The target is the PRC barrel domain of ribosome maturation factor RimM from Staphylococcus aureus.

Target sequence: ENEFYYSDIIGCTVFDDQETPIGRVINIFETGANDVWVIKGSKEYLIPYIADVVKEVDVENKKIIITPMEGL

Starting nanobody, numbered sequentially along the chain: EVQLVESGGGLVQPGGSLRLSCAASGRIFFIPYMAWYRQAPGKGRELVAGIRVDGRTKYADSVKGRFTISRDNAKNTLYLQMNSLRPEDTAVYYCAAIANYWFSVDSDDPDDFDYWGQGTLVTVSS

Every structure and outcome described here is computed rather than measured.

What does Tyr101Leu do in CDR3 of the starting binder, which has no reliably modelled position on the target? Predicted binding is about the same, so the start remains the reference, the best design so far. The variant's position is also uncertain, leaving no contacts to interpret.

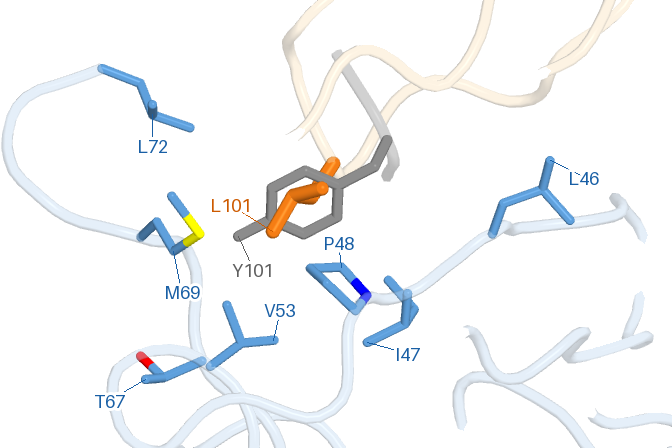
Tyr101Leu, with the old side chain gray, the new one orange, and target residues including Pro48, Val53 and Met69 blue. Throughout, dashed lines are the polar contacts of just the one model drawn; the discussion ignores those that don't recur across predictions.

What if Phe29Thr/Phe30Val/Trp102Val exchanges aromatic rings in the binder's CDR1 and CDR3 for small branched side chains? The variant is predicted to bind no differently and is set aside. With neither design clearly placed, this says little about what the rings could contribute.

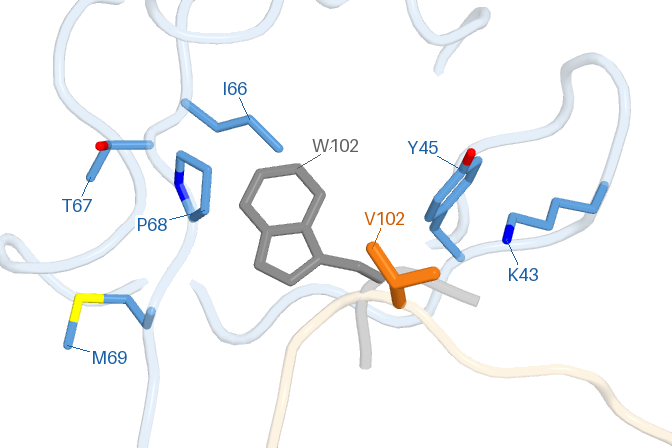
Trp102Val, with target residues including Tyr45, Pro68 and Met69.

How does Phe29Trp/Asp54Val/Trp102Ser fare, enlarging a CDR1 ring, removing a CDR2 charge and shrinking a CDR3 side chain? It is expected to be a weaker binder, and the reference stands. No dependable binding arrangement emerges to show which replacement is responsible.

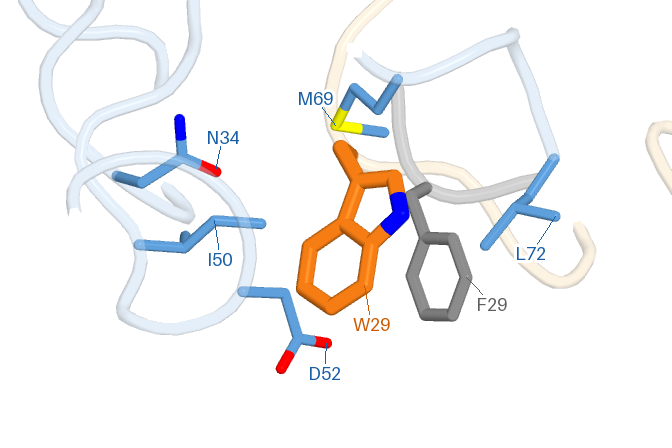
Phe29Trp, with target residues including Ile50, Met69 and Leu72.

What comes of adding positive charge to CDR3 through Ala99Arg/Phe103Arg? Predicted binding hardly moves, and the variant is not kept. Its placement remains unsettled, so neither arginine can be assigned a partner.

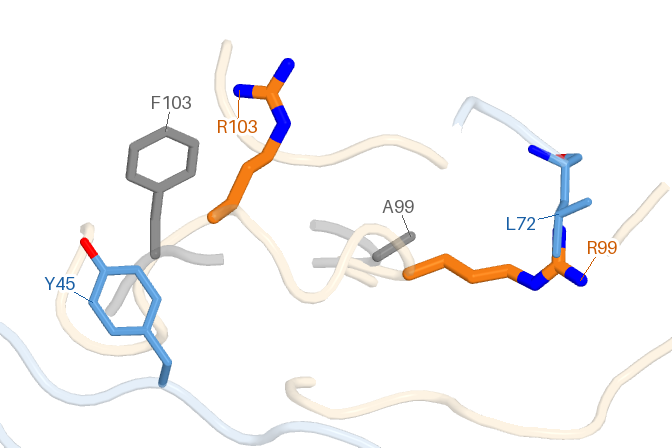
Ala99Arg/Phe103Arg, with target Tyr45 and Leu72.

Does Val53Leu, which lengthens a hydrophobic side chain in the binder's CDR2, make a difference? The variant is predicted to bind about as well as the start, which stays the reference. The extra carbon alone does not yield a well-defined complex.

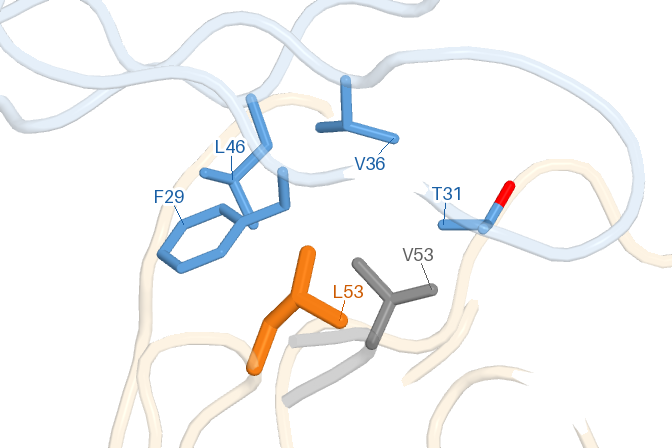
Binder Val53Leu, with target Phe29, Thr31, Val36 and Leu46.

What happens with Phe103Arg/Ser104Pro, at neighboring CDR3 positions with no established contacts? This variant is predicted to bind better and becomes the reference. The binder now has a defined position, with Pro104 resting against target Lys43 and Tyr45, and Arg103 just grazing that tyrosine. Proline restricts the backbone and may hold the loop in a shape that suits the target's strand, although the pair's effects are not separated here.

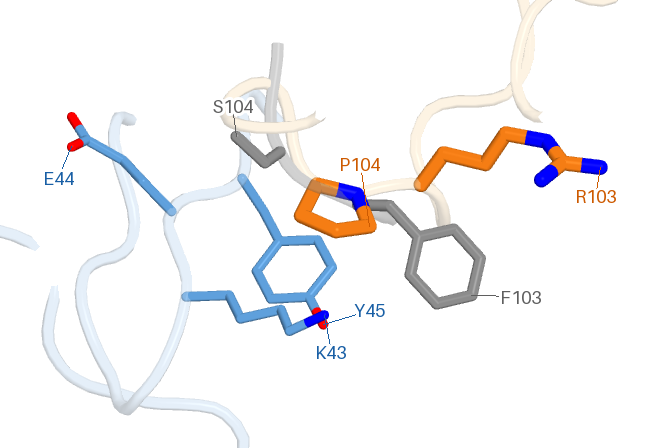
Phe103Arg/Ser104Pro, with target Lys43, Glu44 and Tyr45.

How does Tyr101Ile/Pro104Ser/Asp106Asn compare? Binder Tyr101 lies against target Ile47, Pro48, Val53, Pro68 and Met69 and hydrogen-bonds to the backbone of Thr67 and Met69. Pro104 meets target Lys43 and Tyr45, while Asp106 brushes Lys43 and Glu44. The variant is predicted to bind worse and is dropped. It loses its defined position, perhaps because the loop gives up both its rigid proline and the tyrosine's contacts.

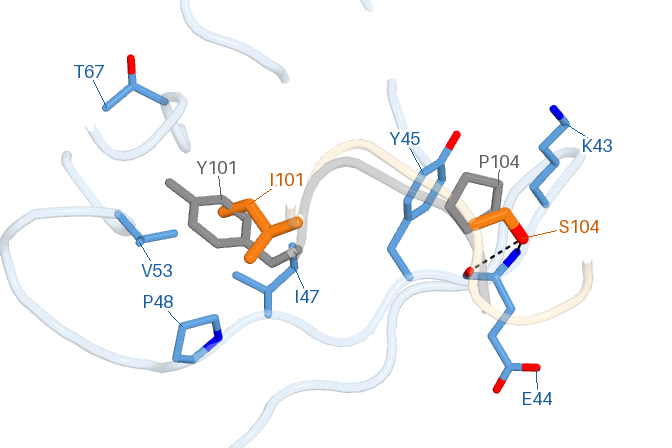
Tyr101Ile and Pro104Ser, with target residues including Lys43, Tyr45 and Pro48.

What follows from Phe29Ser/Arg103Phe, given that binder Phe29 touches target Pro48, Ile50 and Met69, while Arg103 scarcely reaches Tyr45? A weaker binder is expected, so the reference holds. Placement again becomes uncertain. Serine probably covers that hydrophobic patch poorly, but losing the arginine could matter too.

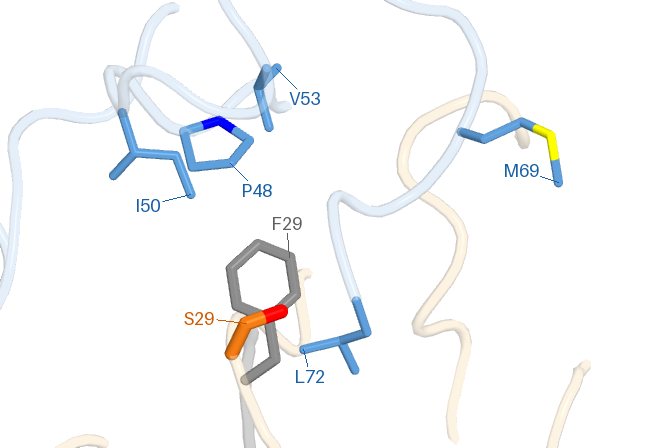
Phe29Ser, with target residues including Pro48, Ile50 and Met69.

What is the effect of Val53Leu/Ala99Arg/Tyr101Leu? Binder Val53 touches target Phe29, Ala99 has no lasting partner, and Tyr101 occupies the patch around target Pro48. The result is expected to be a stronger binder and is the new reference. Leu53 keeps the contact with target Phe29, Arg99 touches target Gly71 and hydrogen-bonds to its backbone, and Leu101 nestles against target Pro48, Val53 and Pro68. Binder Trp102 also gains a hydrogen bond to the backbone of target Pro68. Each replacement appeared earlier without benefit, suggesting that any advantage requires an already seated loop.

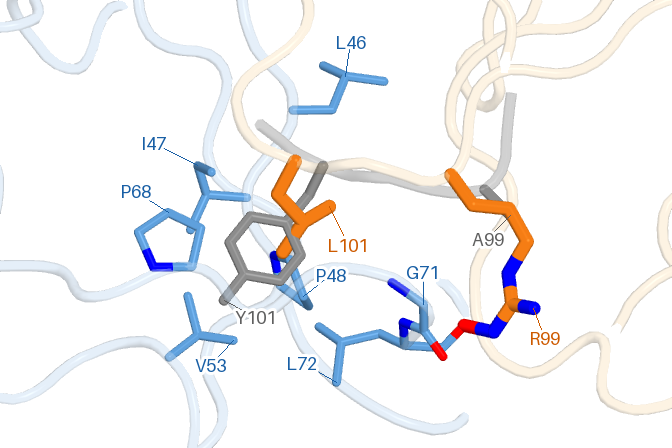
Ala99Arg and Tyr101Leu, with target residues including Pro48, Pro68 and Gly71.

Does Lys58Asn matter, at a CDR2 position without a consistent target contact? Predicted binding is unchanged, and lysine stays. Asparagine finds no partner either. Changes elsewhere may cancel out: binder Arg27 gains a hydrogen bond to the backbone of target Leu72, for example, while Arg56 loses its salt bridge to target Glu44.

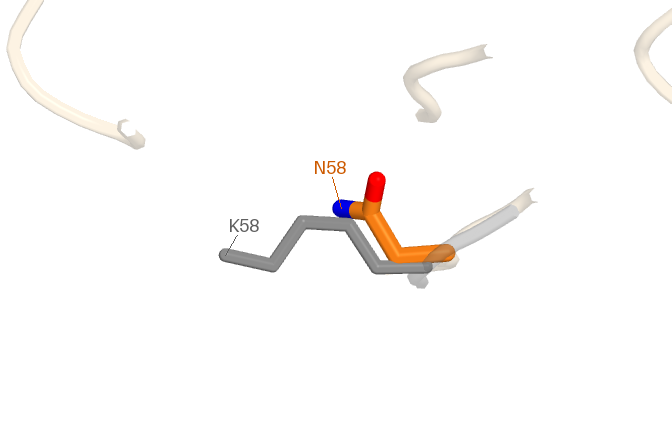
Lys58Asn, with no target residue near enough to draw.

What about Phe29Leu, where the binder's ring now lies against target Ile50 and Leu72? The variant is predicted to bind similarly and is not adopted. Leu29 touches target Leu72 and forms a backbone hydrogen bond with it, and binder Tyr115 gains a hydrogen bond to target Glu70. An aromatic ring seems dispensable here.

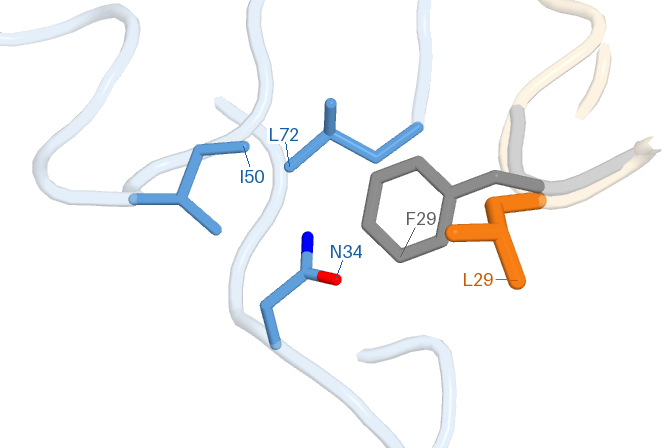
Phe29Leu, with target Asn34, Ile50 and Leu72.

What does the reversal Leu101Tyr do where the binder's leucine meets target Pro48, Val53 and Pro68? Binding is expected to stay level, so leucine is retained. Tyrosine recovers its hydrogen bonds to the backbone of target Thr67 and Met69, but binder Trp102 loses its bond to Pro68. The patch apparently accepts either residue, pointing to binder positions 53 and 99 as likelier sources of the earlier gain.

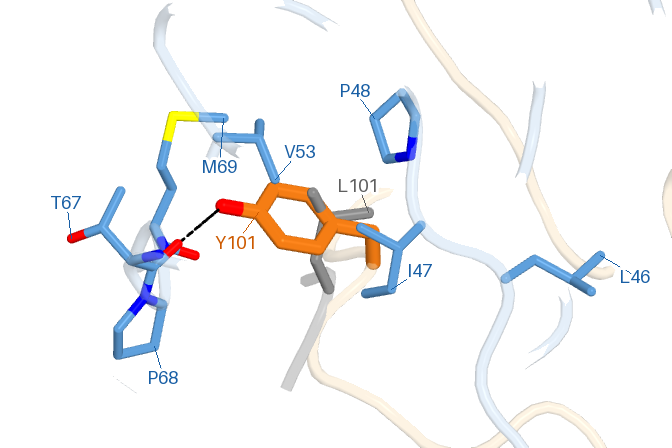
Leu101Tyr, with target residues including Pro48, Thr67 and Met69.

How does the binder respond to Trp102Tyr/Pro104Asn? Its Trp102 spans target Asp16, Ile22 and Pro68, and its Pro104 adjoins target Lys43 and Tyr45. The variant is predicted to bind far worse and is discarded. The binder shifts, taking Tyr102 to the patch around target Pro48 and Asn104 to target Glu44 and Leu46. Both form hydrogen bonds, but binder Arg52 loses its salt bridge to Glu44. A smaller ring and a looser loop may together undermine the previous fit.

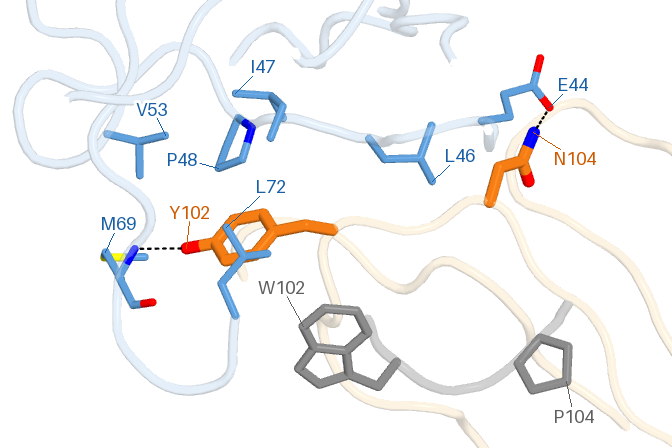
Trp102Tyr/Pro104Asn, with the old binder overlaid on the new arrangement and target residues including Glu44, Leu46 and Pro48.

What if Phe29Ile/Pro104Val puts branched side chains where binder Phe29 meets target Ile50 and Leu72, and Pro104 meets Lys43 and Tyr45? A much weaker binder is expected, leaving the reference in place. Ile29 touches target Met69 and Leu72, while Val104 keeps Lys43 but loses Tyr45. The salt bridge from binder Arg56 to target Glu44 and the hydrogen bond from Arg99 to Gly71 also disappear. Hydrophobicity may be no substitute for proline's shape, though isoleucine could share the blame.

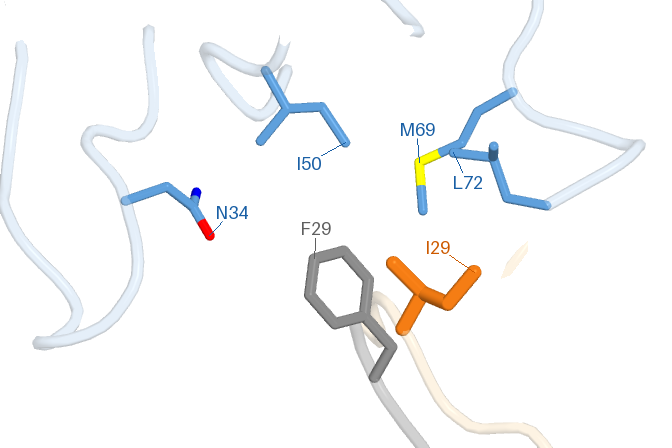
Phe29Ile, with target Asn34, Ile50, Met69 and Leu72.

What results from Arg52Asn/Arg99Leu? Binder Arg52 forms a salt bridge with target Glu44 and touches Leu46, while Arg99 bonds to the backbone of target Gly71. The variant is predicted to bind worse, so both arginines stay. Asn52 retains only the Leu46 contact, and Leu99 has no regular partner. The shorter, neutral side chains probably cannot replace the arginines' polar links.

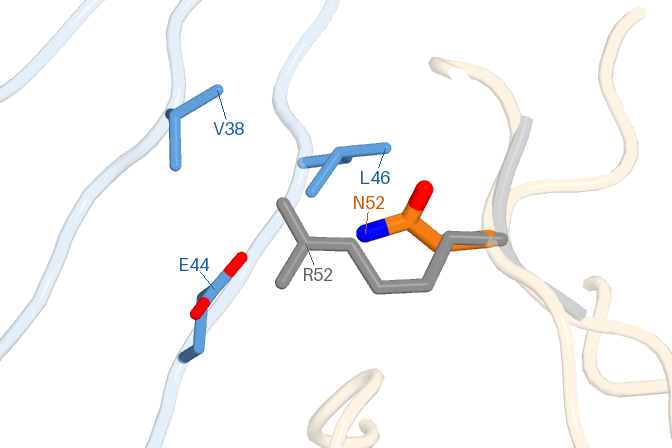
Arg52Asn, with target Val38, Glu44 and Leu46.

Does Tyr33Lys matter, at a CDR1 position without a consistent target contact? The variant is predicted to bind better and takes over as the reference. Lys33 has no stable contact either, but binder Asp106 gains a salt bridge to target Lys40, while also approaching the like-charged Glu44, and Leu53 reaches target Thr31. Added positive charge may suit this acidic target, but the contacts give no direct explanation.

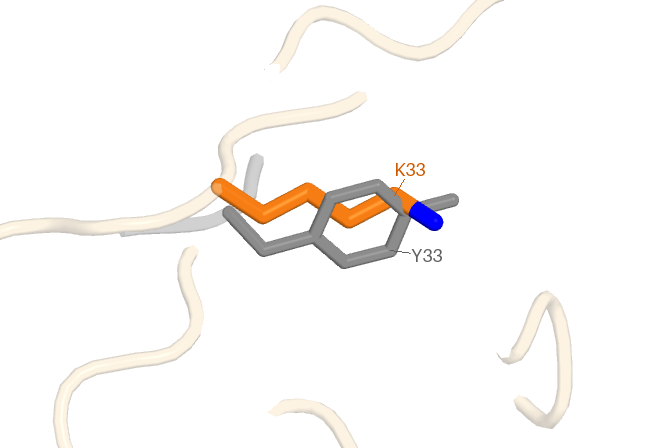
Tyr33Lys, with no target residue near enough to draw.

How does Leu53Val/Pro104Ser fare, when binder Leu53 touches target Phe29 and Thr31, and Pro104 touches Lys43 and Tyr45? It is expected to be a far weaker binder and is rejected. The valine keeps only target Phe29. Ser104 preserves proline's contacts and adds a hydrogen bond to the backbone of target Glu44, yet binder Pro32 and Val105 lose touch with target Leu46 and Tyr45, respectively. Greater loop flexibility and shorter reach at position 53 may outweigh the new bond.

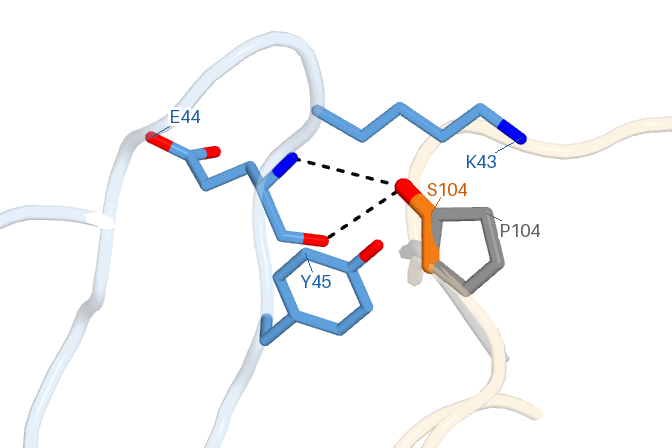
Pro104Ser, with target Lys43, Glu44 and Tyr45.

The best design overall carries Tyr33Lys/Val53Leu/Ala99Arg/Tyr101Leu/Phe103Arg/Ser104Pro. It is predicted to bind far better than the start, with moderate confidence in the modelled interface.

Its sequence is: EVQLVESGGGLVQPGGSLRLSCAASGRIFFIPKMAWYRQAPGKGRELVAGIRLDGRTKYADSVKGRFTISRDNAKNTLYLQMNSLRPEDTAVYYCAAIRNLWRPVDSDDPDDFDYWGQGTLVTVSS

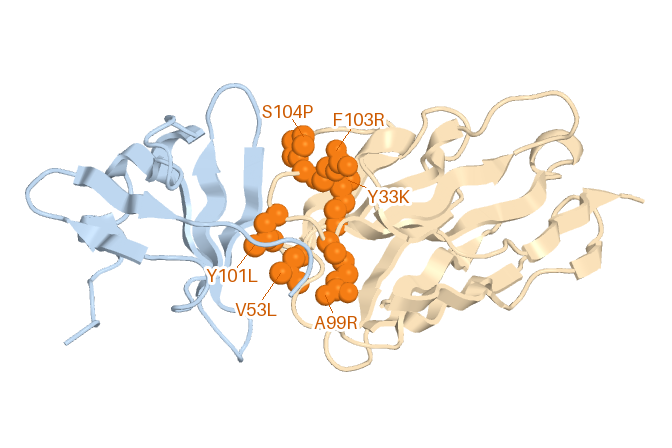
The whole final complex, with the target pale blue, the binder pale orange and side chains that differ from the start as orange spheres.

The predictions favor a constrained CDR3 along target residues 43 to 46, with proline at binder position 104 and Val105 pairing its backbone with target Glu44. They also favor hydrophobic cover around target Pro48 and Leu72, supplied by leucine or tyrosine at binder position 101, phenylalanine or leucine at 29, and Phe30. Binder Trp102 extends that cover to target Ile22 and Pro68, and Leu53 to target Phe29 and Thr31.

Around this core, the favored side chains are mostly positive: binder Arg52 and Arg56 for target Glu44, Arg99 for the backbone of target Gly71, and Lys33 without a direct partner. The clearest thing to avoid is replacing Pro104, since every variant that does so is predicted to bind worse, though always alongside other replacements. With the same caveat, the predictions disfavor serine at binder position 29 and the joint loss of Arg52 and Arg99.